# Reading a minibinder interface on a Clostridium DUF4180 protein

The binder covers a mostly helical patch on a DUF4180 domain-containing protein from Clostridium, where hydrophobic and aromatic side chains mix with polar and charged ones.

Target sequence: MNFTYQIIPCNTGSYLDIIAAKNRIETEQHAIDLMCLCTENNTNNLCVHSQALSDQFFLLSSGSAGGILQKFVNYHIRTAIVLETGMELPVRFQEMMLEANKGNEFHFFFSKNEAEQWLMCVQGRLSHG

Starting 87-residue minibinder: GKKEAKKYIKEIEKDLKEIEKELKKSDSPNVDIYKYYVDFFKDVTKHYKNNPKKIEKLYKFFQEFKKARKNNEAELLPEIKKRLFSN

Predicted structure:
């Protein structure tokens, strides 16, 4: 198994929490494998920690993030990506993060608690779009 | 076994190509739903390609997908997907 993961229950369901990967997540095949893992665990909610992601994911010109996130969007997998505090990110990636966080398909966070809240829309704060 | 799984994969891939061609010409209101499942079966086939038990199960549900599409019964497809991943 490539992924170190857990299933975290919440009020209205669960989410798949990807803590680490032996081969860091970089390709559309990795996204497909994660989609299947989500479905096998009866969830469409995914949390990925940045330590599981390849450096190529953070370089938009590589196509890594675009291919992976588009697969998740296509399969209706709500995806939260939890970044380490103080990460240096390319300006183009920062711009994409700001635009993504205006939508409802995938979001970036620096806090696991905020990511969990967004994925499950629990605790009465449901208006994030 | 492994030989039968390879045969099923080839049949699924062939039929998916034919279905894609038919969908390009279709005026059905369900075309986008069927395109979603065509992509789904392509991706899941690749994911399980080395798992004969999963490929055999996938092949059975692919036959159900083809029947549902031929009869334009798109409402059956979410249940087919659920049963594919259940034990």
């Amino acid at each position: 198994m490539n992924f170190t993961y857990q299933i975290i229950p919440c009020n209205t369901g669960s989410y798949l929490d990807i803590i680490a990967a032996k081969n860091r997540i970089e390709t559309e095949q990795h996204a497909i494998d994660l989609m299947c893992l989500c479905t096998e665990n009866n969830t469409n909610n995914l949390c990925v920690h940045s330590q599981a992601l390849s450096d190529q994911f953070f370089l938009l010109s590589s196509g890594s993030a675009g291919g992976i996130l588009q697969k998740f969007v296509n399969y209706h997998i709500r995806t939260a990506i939890v970044l380490e505090t103080g990460m240096e990110l390319p300006v183009r990636f920062q711009e994409m993060m700001l635009e993504a966080n205006k939508g409802n398909e995938f979001h970036f966070f620096f806090s696991k608690n905020e990511a969990e809240q967004w994925l499950m829309c629990v605790q009465g704060r449901l208006s994030h779009g | 076994g492994k030989k039968e799984a390879k045969k099923y994969i080839k049949e699924i891939e062939k039929d998916l190509k034919e279905i894609e061609k038919e969908l390009k010409k279709s005026d059905s209101p369900n075309v986008d739903i069927y395109k979603y499942y065509v992509d789904f079966f392509k991706d899941v086939t690749k994911h399980y390609k080395n798992n004969p038990k999963k490929i055999e199960k996938l092949y059975k549900f692919f036959q159900e997908f083809k029947k549902a599409r031929k009869n334009n019964e798109a409402e059956l497809l979410p249940e087919i997907k659920k049963r594919l991943f259940s034990n």

At the outset, the binder's helix 2 runs along target Ile32, Asp33, Cys36, Glu40, Lys71 and Tyr75, while a binder loop contributes Phe85. Each step makes substitutions in the reference, the best binder so far, and is compared with it. Every structure, and every gain, loss or tie, is computed rather than measured.

## Tyr36Leu, Val44Ile and Phe85Met

What follows from Tyr36Leu and Val44Ile in helix 2, with Phe85Met in the loop? The variant is a poorer predicted binder and is dropped. Leu36 meets target Asn74 instead of Tyr75, and Ile44, like valine, only grazes target Met35 and Cys36. Of the phenylalanine's partners, target Cys36, Thr39 and Glu40, Met85 keeps only Thr39. Losing the rings may cost contact surface, but no substitution is isolated.

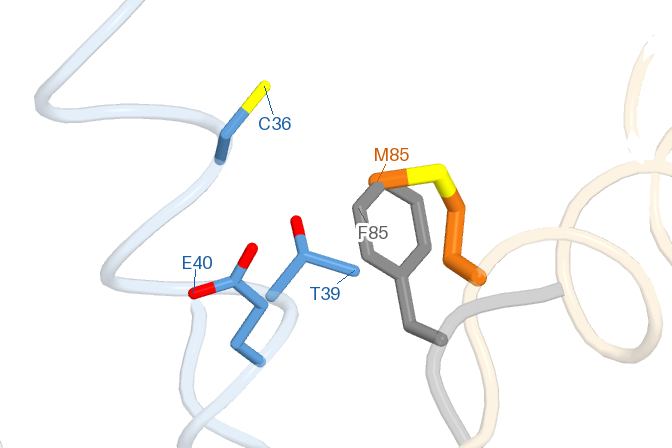
Phe85Met beside target Cys36, Thr39 and Glu40, with the old side chain gray, the new one orange and target residues blue. Throughout, dashed lines are the polar contacts of just the one model drawn; the discussion ignores those that don't recur across predictions.

## Leu76Lys

How does Leu76Lys in helix 4 fare? Predicted binding is essentially unchanged, and the reference stays. Neither side chain holds a steady contact with the target.

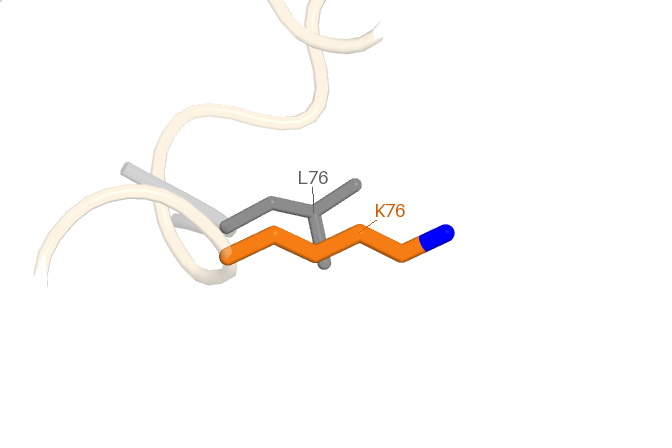
Leu76Lys, with no target residue near enough to draw.

## Val44Ser

What does Val44Ser do in helix 2? It is predicted to strengthen binding and becomes the reference. Serine, like valine, only brushes target Met35 and Cys36, but its neighbours gain contacts: binder Tyr36 with target His76, binder Phe40 with target Thr39, and binder Tyr48 with target Cys36. The smaller side chain may let the helix settle closer.

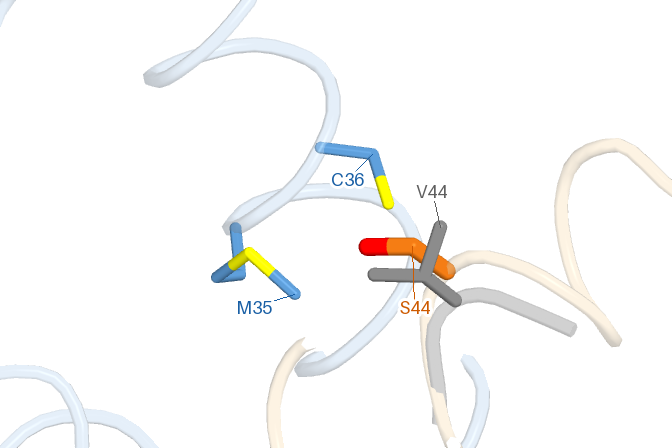
Val44Ser beside target Met35 and Cys36.

## Arg69Tyr and Ile80Leu

What about Arg69Tyr in helix 3 with Ile80Leu in helix 4? The pair performs about the same in silico and is not kept. Neither position steadily touches the target, before or after.

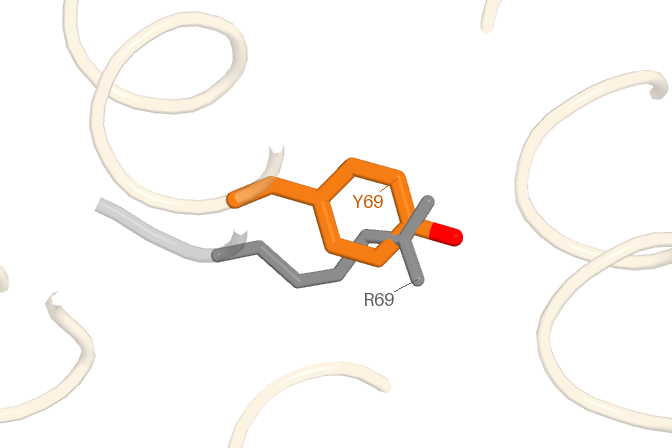
Arg69Tyr, with no target residue in drawing range.

## Phe41Ile, Asn50Lys and Ile80Leu

How does Ile80Leu fare alongside Phe41Ile in helix 2 and Asn50Lys in a loop? This variant outperforms the reference in silico and replaces it. None of these positions has a lasting target contact in either design, so contacts explain neither the gain nor which substitution supplies it.

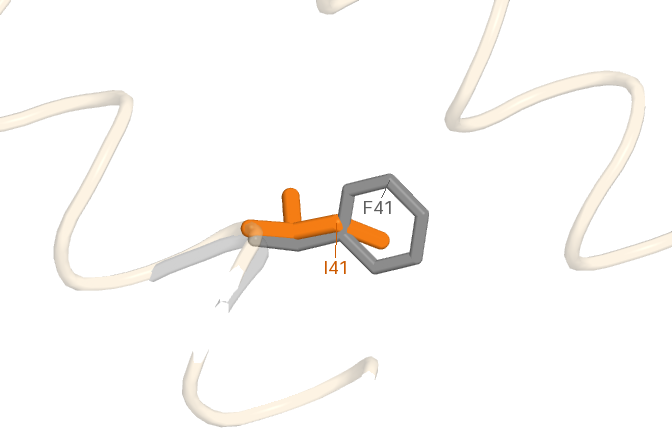
Phe41Ile, with no target residue close enough to show.

## Ile33Asp and Tyr34Phe

What happens with Ile33Asp and Tyr34Phe in helix 2? The result is a better predicted binder, and both carry forward. Old and new residues alike lack steady target contacts, while binder Asp43 stops packing against target Tyr75 but retains its hydrogen bond to it. The contacts offer no clear reason for the gain.

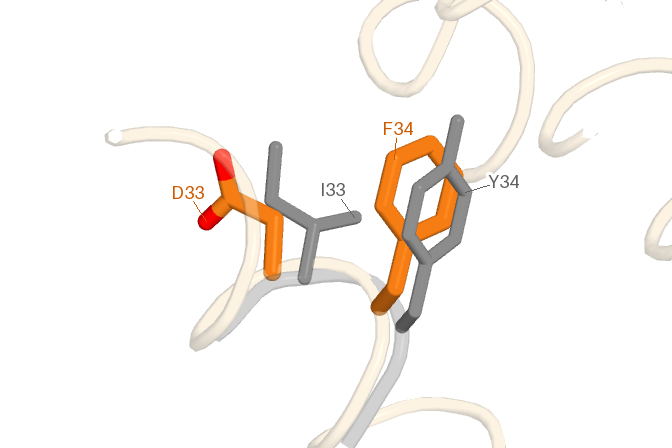
Ile33Asp and Tyr34Phe, with no target residue near enough to draw.

## Lys54Arg and Lys82Tyr

What comes of Lys54Arg in helix 3 and Lys82Tyr in helix 4? They are predicted to weaken binding greatly and are discarded. Arg54 touches target Glu40 without the lysine's salt bridge, despite keeping its charge. Tyr82 rests against target Asn42, which lysine only skimmed. Binder Asp43 regains packing with target Tyr75, but the backbone of binder Asp39 and Phe40 loses its hydrogen bonds to that tyrosine, and Asp39 its packing too. Either substitution might have shifted the binder.

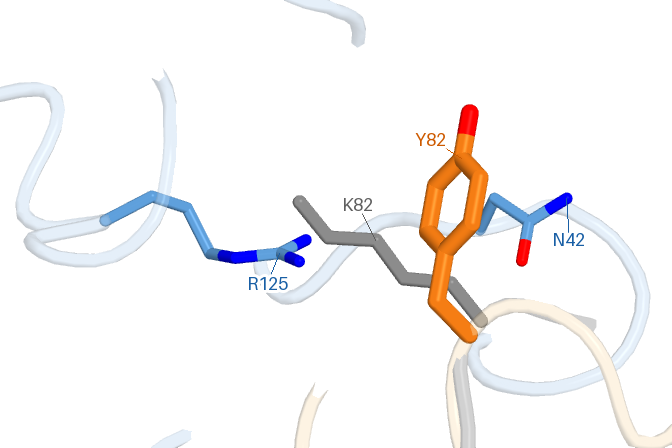
Lys82Tyr with target Asn42 and Arg125.

## Phe40Ile and Asp43Leu

What is the effect of Phe40Ile and Asp43Leu in helix 2? The variant underperforms badly in silico and is set aside. It cannot be placed reliably on the target, so its contacts are unknown. In the reference, binder Phe40 lies against target Met35 and Thr39, while binder Asp43 touches target Ile32, forms a salt bridge with Lys71 and hydrogen-bonds to Tyr75. Leucine's side chain can make neither polar interaction, though the lost ring may also matter.

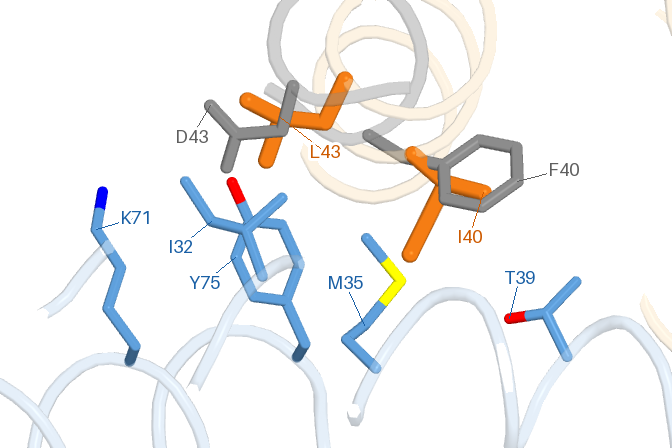
Asp43Leu and Phe40Ile among target Ile32, Met35, Thr39, Lys71 and Tyr75.

## Tyr36Val, Asp43Phe and Lys82Tyr

How do Tyr36Val, Asp43Phe and Lys82Tyr fare together? They give a far poorer predicted binder, and none is kept. No dependable bound arrangement emerges. Valine removes the binder ring that lies against target Tyr75 and His76, while phenylalanine removes the charge facing target Lys71. Either loss could contribute, as could the tyrosine near target Asn42.

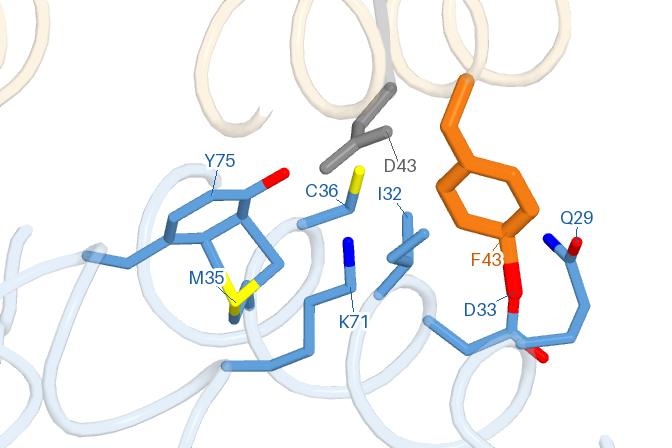
Asp43Phe amid target residues including Ile32, Met35, Lys71 and Tyr75.

## Phe40Tyr and Tyr48Asp

What do Phe40Tyr and Tyr48Asp do to helix 2? The pair is predicted to weaken binding sharply, so the reference stands. The variant's position on the target is uncertain. Binder Tyr48 normally covers target Cys36 and Glu40 and hydrogen-bonds to the latter, whereas aspartate might repel that glutamate. The added hydroxyl at binder position 40 may also fit poorly by target Met35 and Thr39.

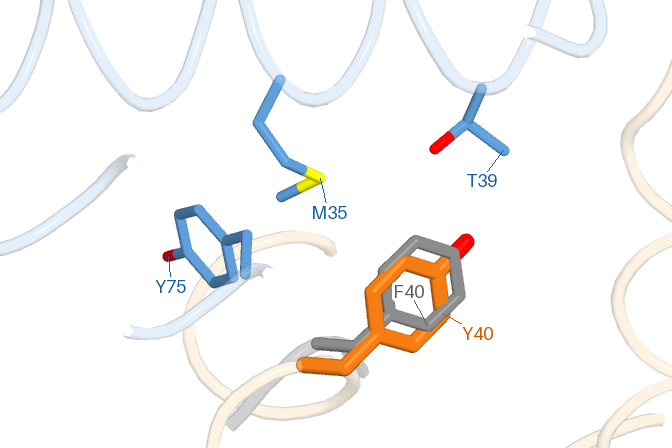
Phe40Tyr beside target Met35, Thr39 and Tyr75.

## Asp43Met

What does Asp43Met do alone? It underperforms by a wide margin in silico and is dropped. Methionine still touches target Ile32 but loses the salt bridge to Lys71 and the hydrogen bond to Tyr75. The backbone hydrogen bonds from binder Asp39 and Phe40 to target Tyr75 also vanish, as does Asp39's packing. This isolated substitution suggests that the carboxylate anchors a wider polar network, which fits the leucine and phenylalanine results.

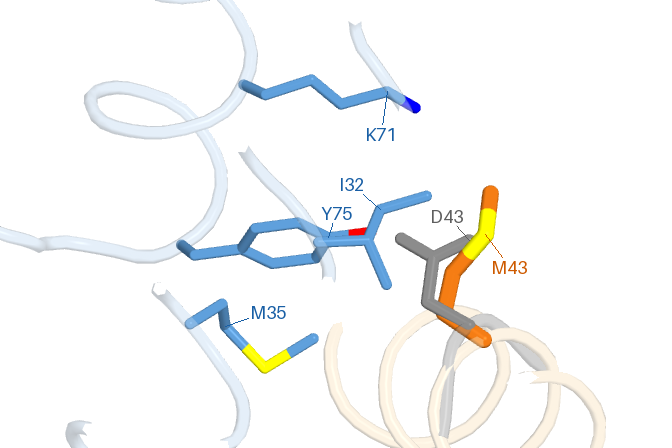
Asp43Met with target Ile32, Met35, Lys71 and Tyr75.

## Lys81Asn

How does Lys81Asn in helix 4 compare? It makes a poorer predicted binder and is not retained. Lysine lightly touches target Thr39 and Asn44, but the shorter asparagine reaches only Thr39, and binder Phe85 loses contact with target Glu40. The long side chain may help position this edge of the interface.

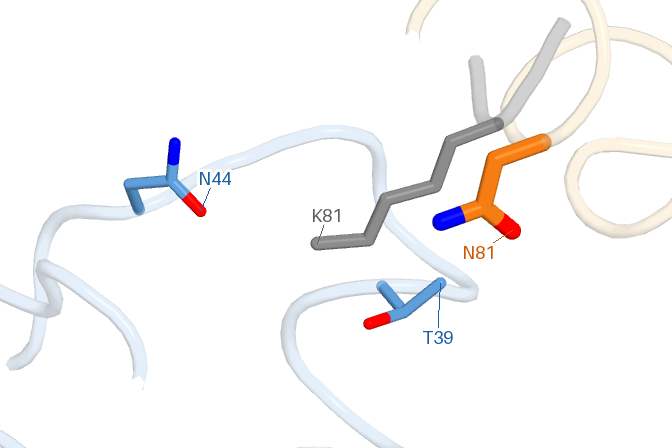
Lys81Asn near target Thr39 and Asn44.

## Phe34Tyr, Ser44Val and Lys50Asn

What if Phe34Tyr, Ser44Val and Lys50Asn restore starting residues? The variant underperforms in silico, leaving the reference in place. Binder positions 34 and 50 still lack steady target contacts. Val44 presses against target Met35, which serine only brushed. That fits a preference for a small residue here, although the other reversions may contribute.

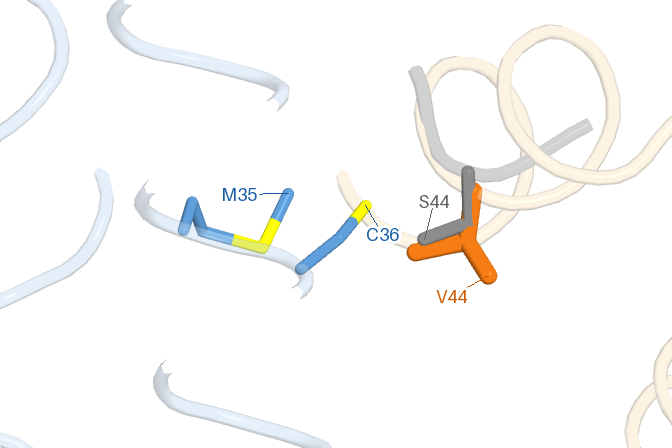
Ser44Val beside target Met35 and Cys36.

## Tyr36Phe, Asp43Ile and Lys54Tyr

What results from Tyr36Phe, Asp43Ile and Lys54Tyr? A much poorer predicted binder emerges, and it is discarded. Its placement is too uncertain to read contacts. The substitutions remove the charges that pair with target Lys71 and Glu40, plus the hydroxyl that bonds to the backbone of target Tyr75. Given Asp43Met, losing the aspartate is a plausible cause.

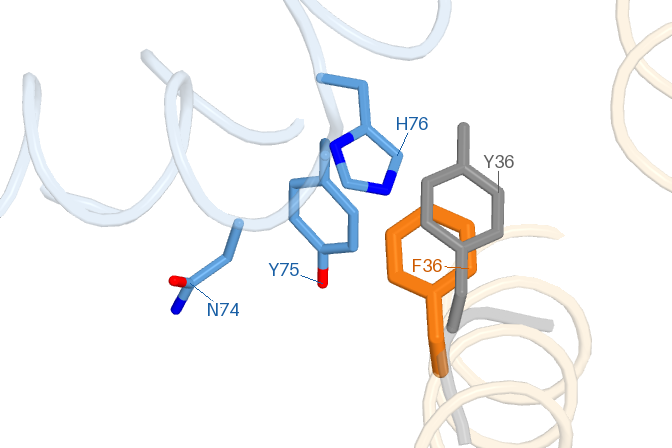
Tyr36Phe near target Asn74, Tyr75 and His76.

## Tyr48Ile, Lys54Val and Phe85Gln

How does the binder respond to Tyr48Ile, Lys54Val and Phe85Gln? They are predicted to weaken binding severely and are not adopted. No trustworthy docking is found. All the replaced residues engage target Glu40: Tyr48 by a hydrogen bond and packing, Lys54 by a salt bridge, and Phe85 by packing. Removing them together probably undoes this side of the interface.

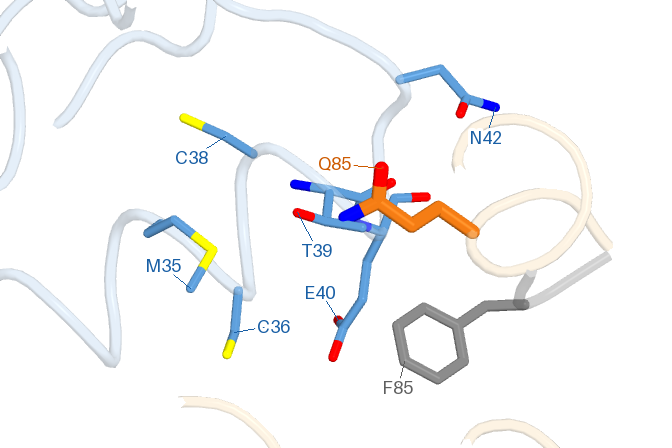
Phe85Gln, laid onto the reference's pose, near target residues including Cys36, Thr39 and Glu40.

## Tyr36Phe

What does Tyr36Phe do by itself? It ties with the reference in silico and is not carried forward. Phenylalanine loses the hydrogen bond to the backbone of target Tyr75 but still lies against target Tyr75 and His76. The hydroxyl therefore appears dispensable, which points to Asp43Ile or Lys54Tyr in the earlier combination.

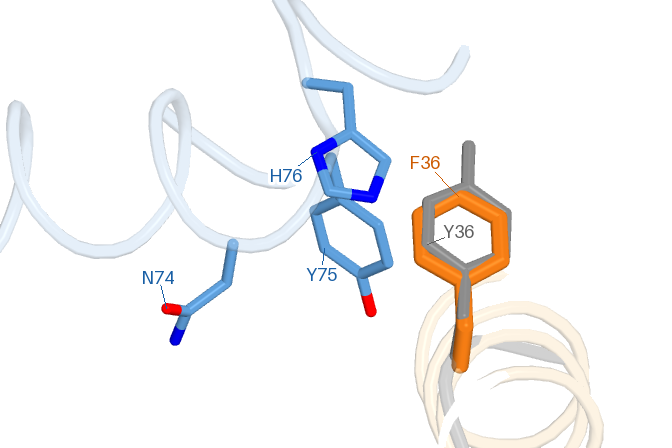
Tyr36Phe beside target Asn74, Tyr75 and His76.

## Tyr48Phe and Phe85Lys

What follows from Tyr48Phe with Phe85Lys? The pair is predicted to weaken binding, and the reference holds. Phe48 still covers target Cys36 and Glu40 but cannot hydrogen-bond to the glutamate. Lys85 leaves target Thr39 and Glu40 for Asn42. Binder Leu84 now touches target Thr39, and binder Ser86 hydrogen-bonds to target Glu40, apparently without compensating. Either substitution could be responsible.

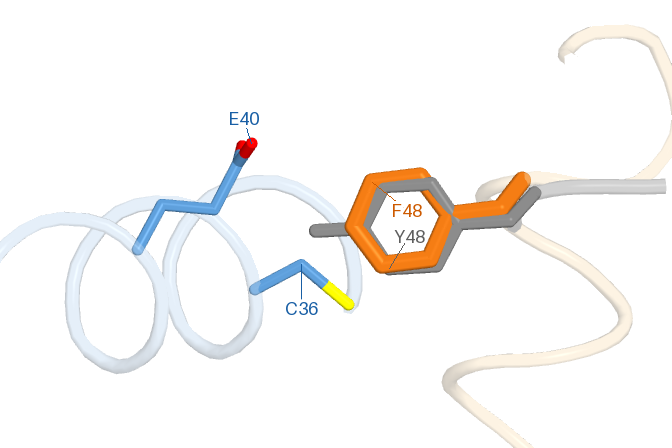
Tyr48Phe beside target Cys36 and Glu40.

## The final design

The best design carries Ile33Asp, Tyr34Phe, Phe41Ile, Val44Ser, Asn50Lys and Ile80Leu. It is a far better predicted binder than the start, with a confidently modelled interface.

Final sequence: GKKEAKKYIKEIEKDLKEIEKELKKSDSPNVDDFKYYVDFIKDSTKHYKKNPKKIEKLYKFFQEFKKARKNNEAELLPELKKRLFSN

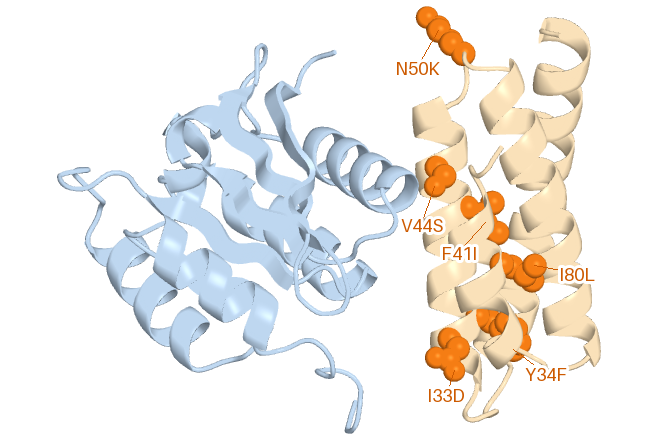
The final complex, with the target pale blue, the binder pale orange and side chains that differ from the start as orange spheres.

## What this target wants

The predictions favor aspartate at binder position 43, facing target Lys71 and Tyr75, with the backbone of binder Asp39 and Phe40 also bonded to that tyrosine. They favor a small residue such as serine at binder position 44 and a long lysine at 81. At 36, either tyrosine or phenylalanine serves against target Tyr75 and His76.

Binder Phe40 covers target Met35 and Thr39, while binder Tyr48, Lys54 and Phe85 surround target Glu40 with a hydrogen bond, a positive charge and aromatic surface. Keeping these looks prudent, though each is replaced only in combinations. Binder His47, which meets target Asp33 and Cys36, is never varied.

The predictions argue most clearly against a hydrophobic residue at binder position 43, and also against added bulk at 44 or stripping away the partners of target Glu40.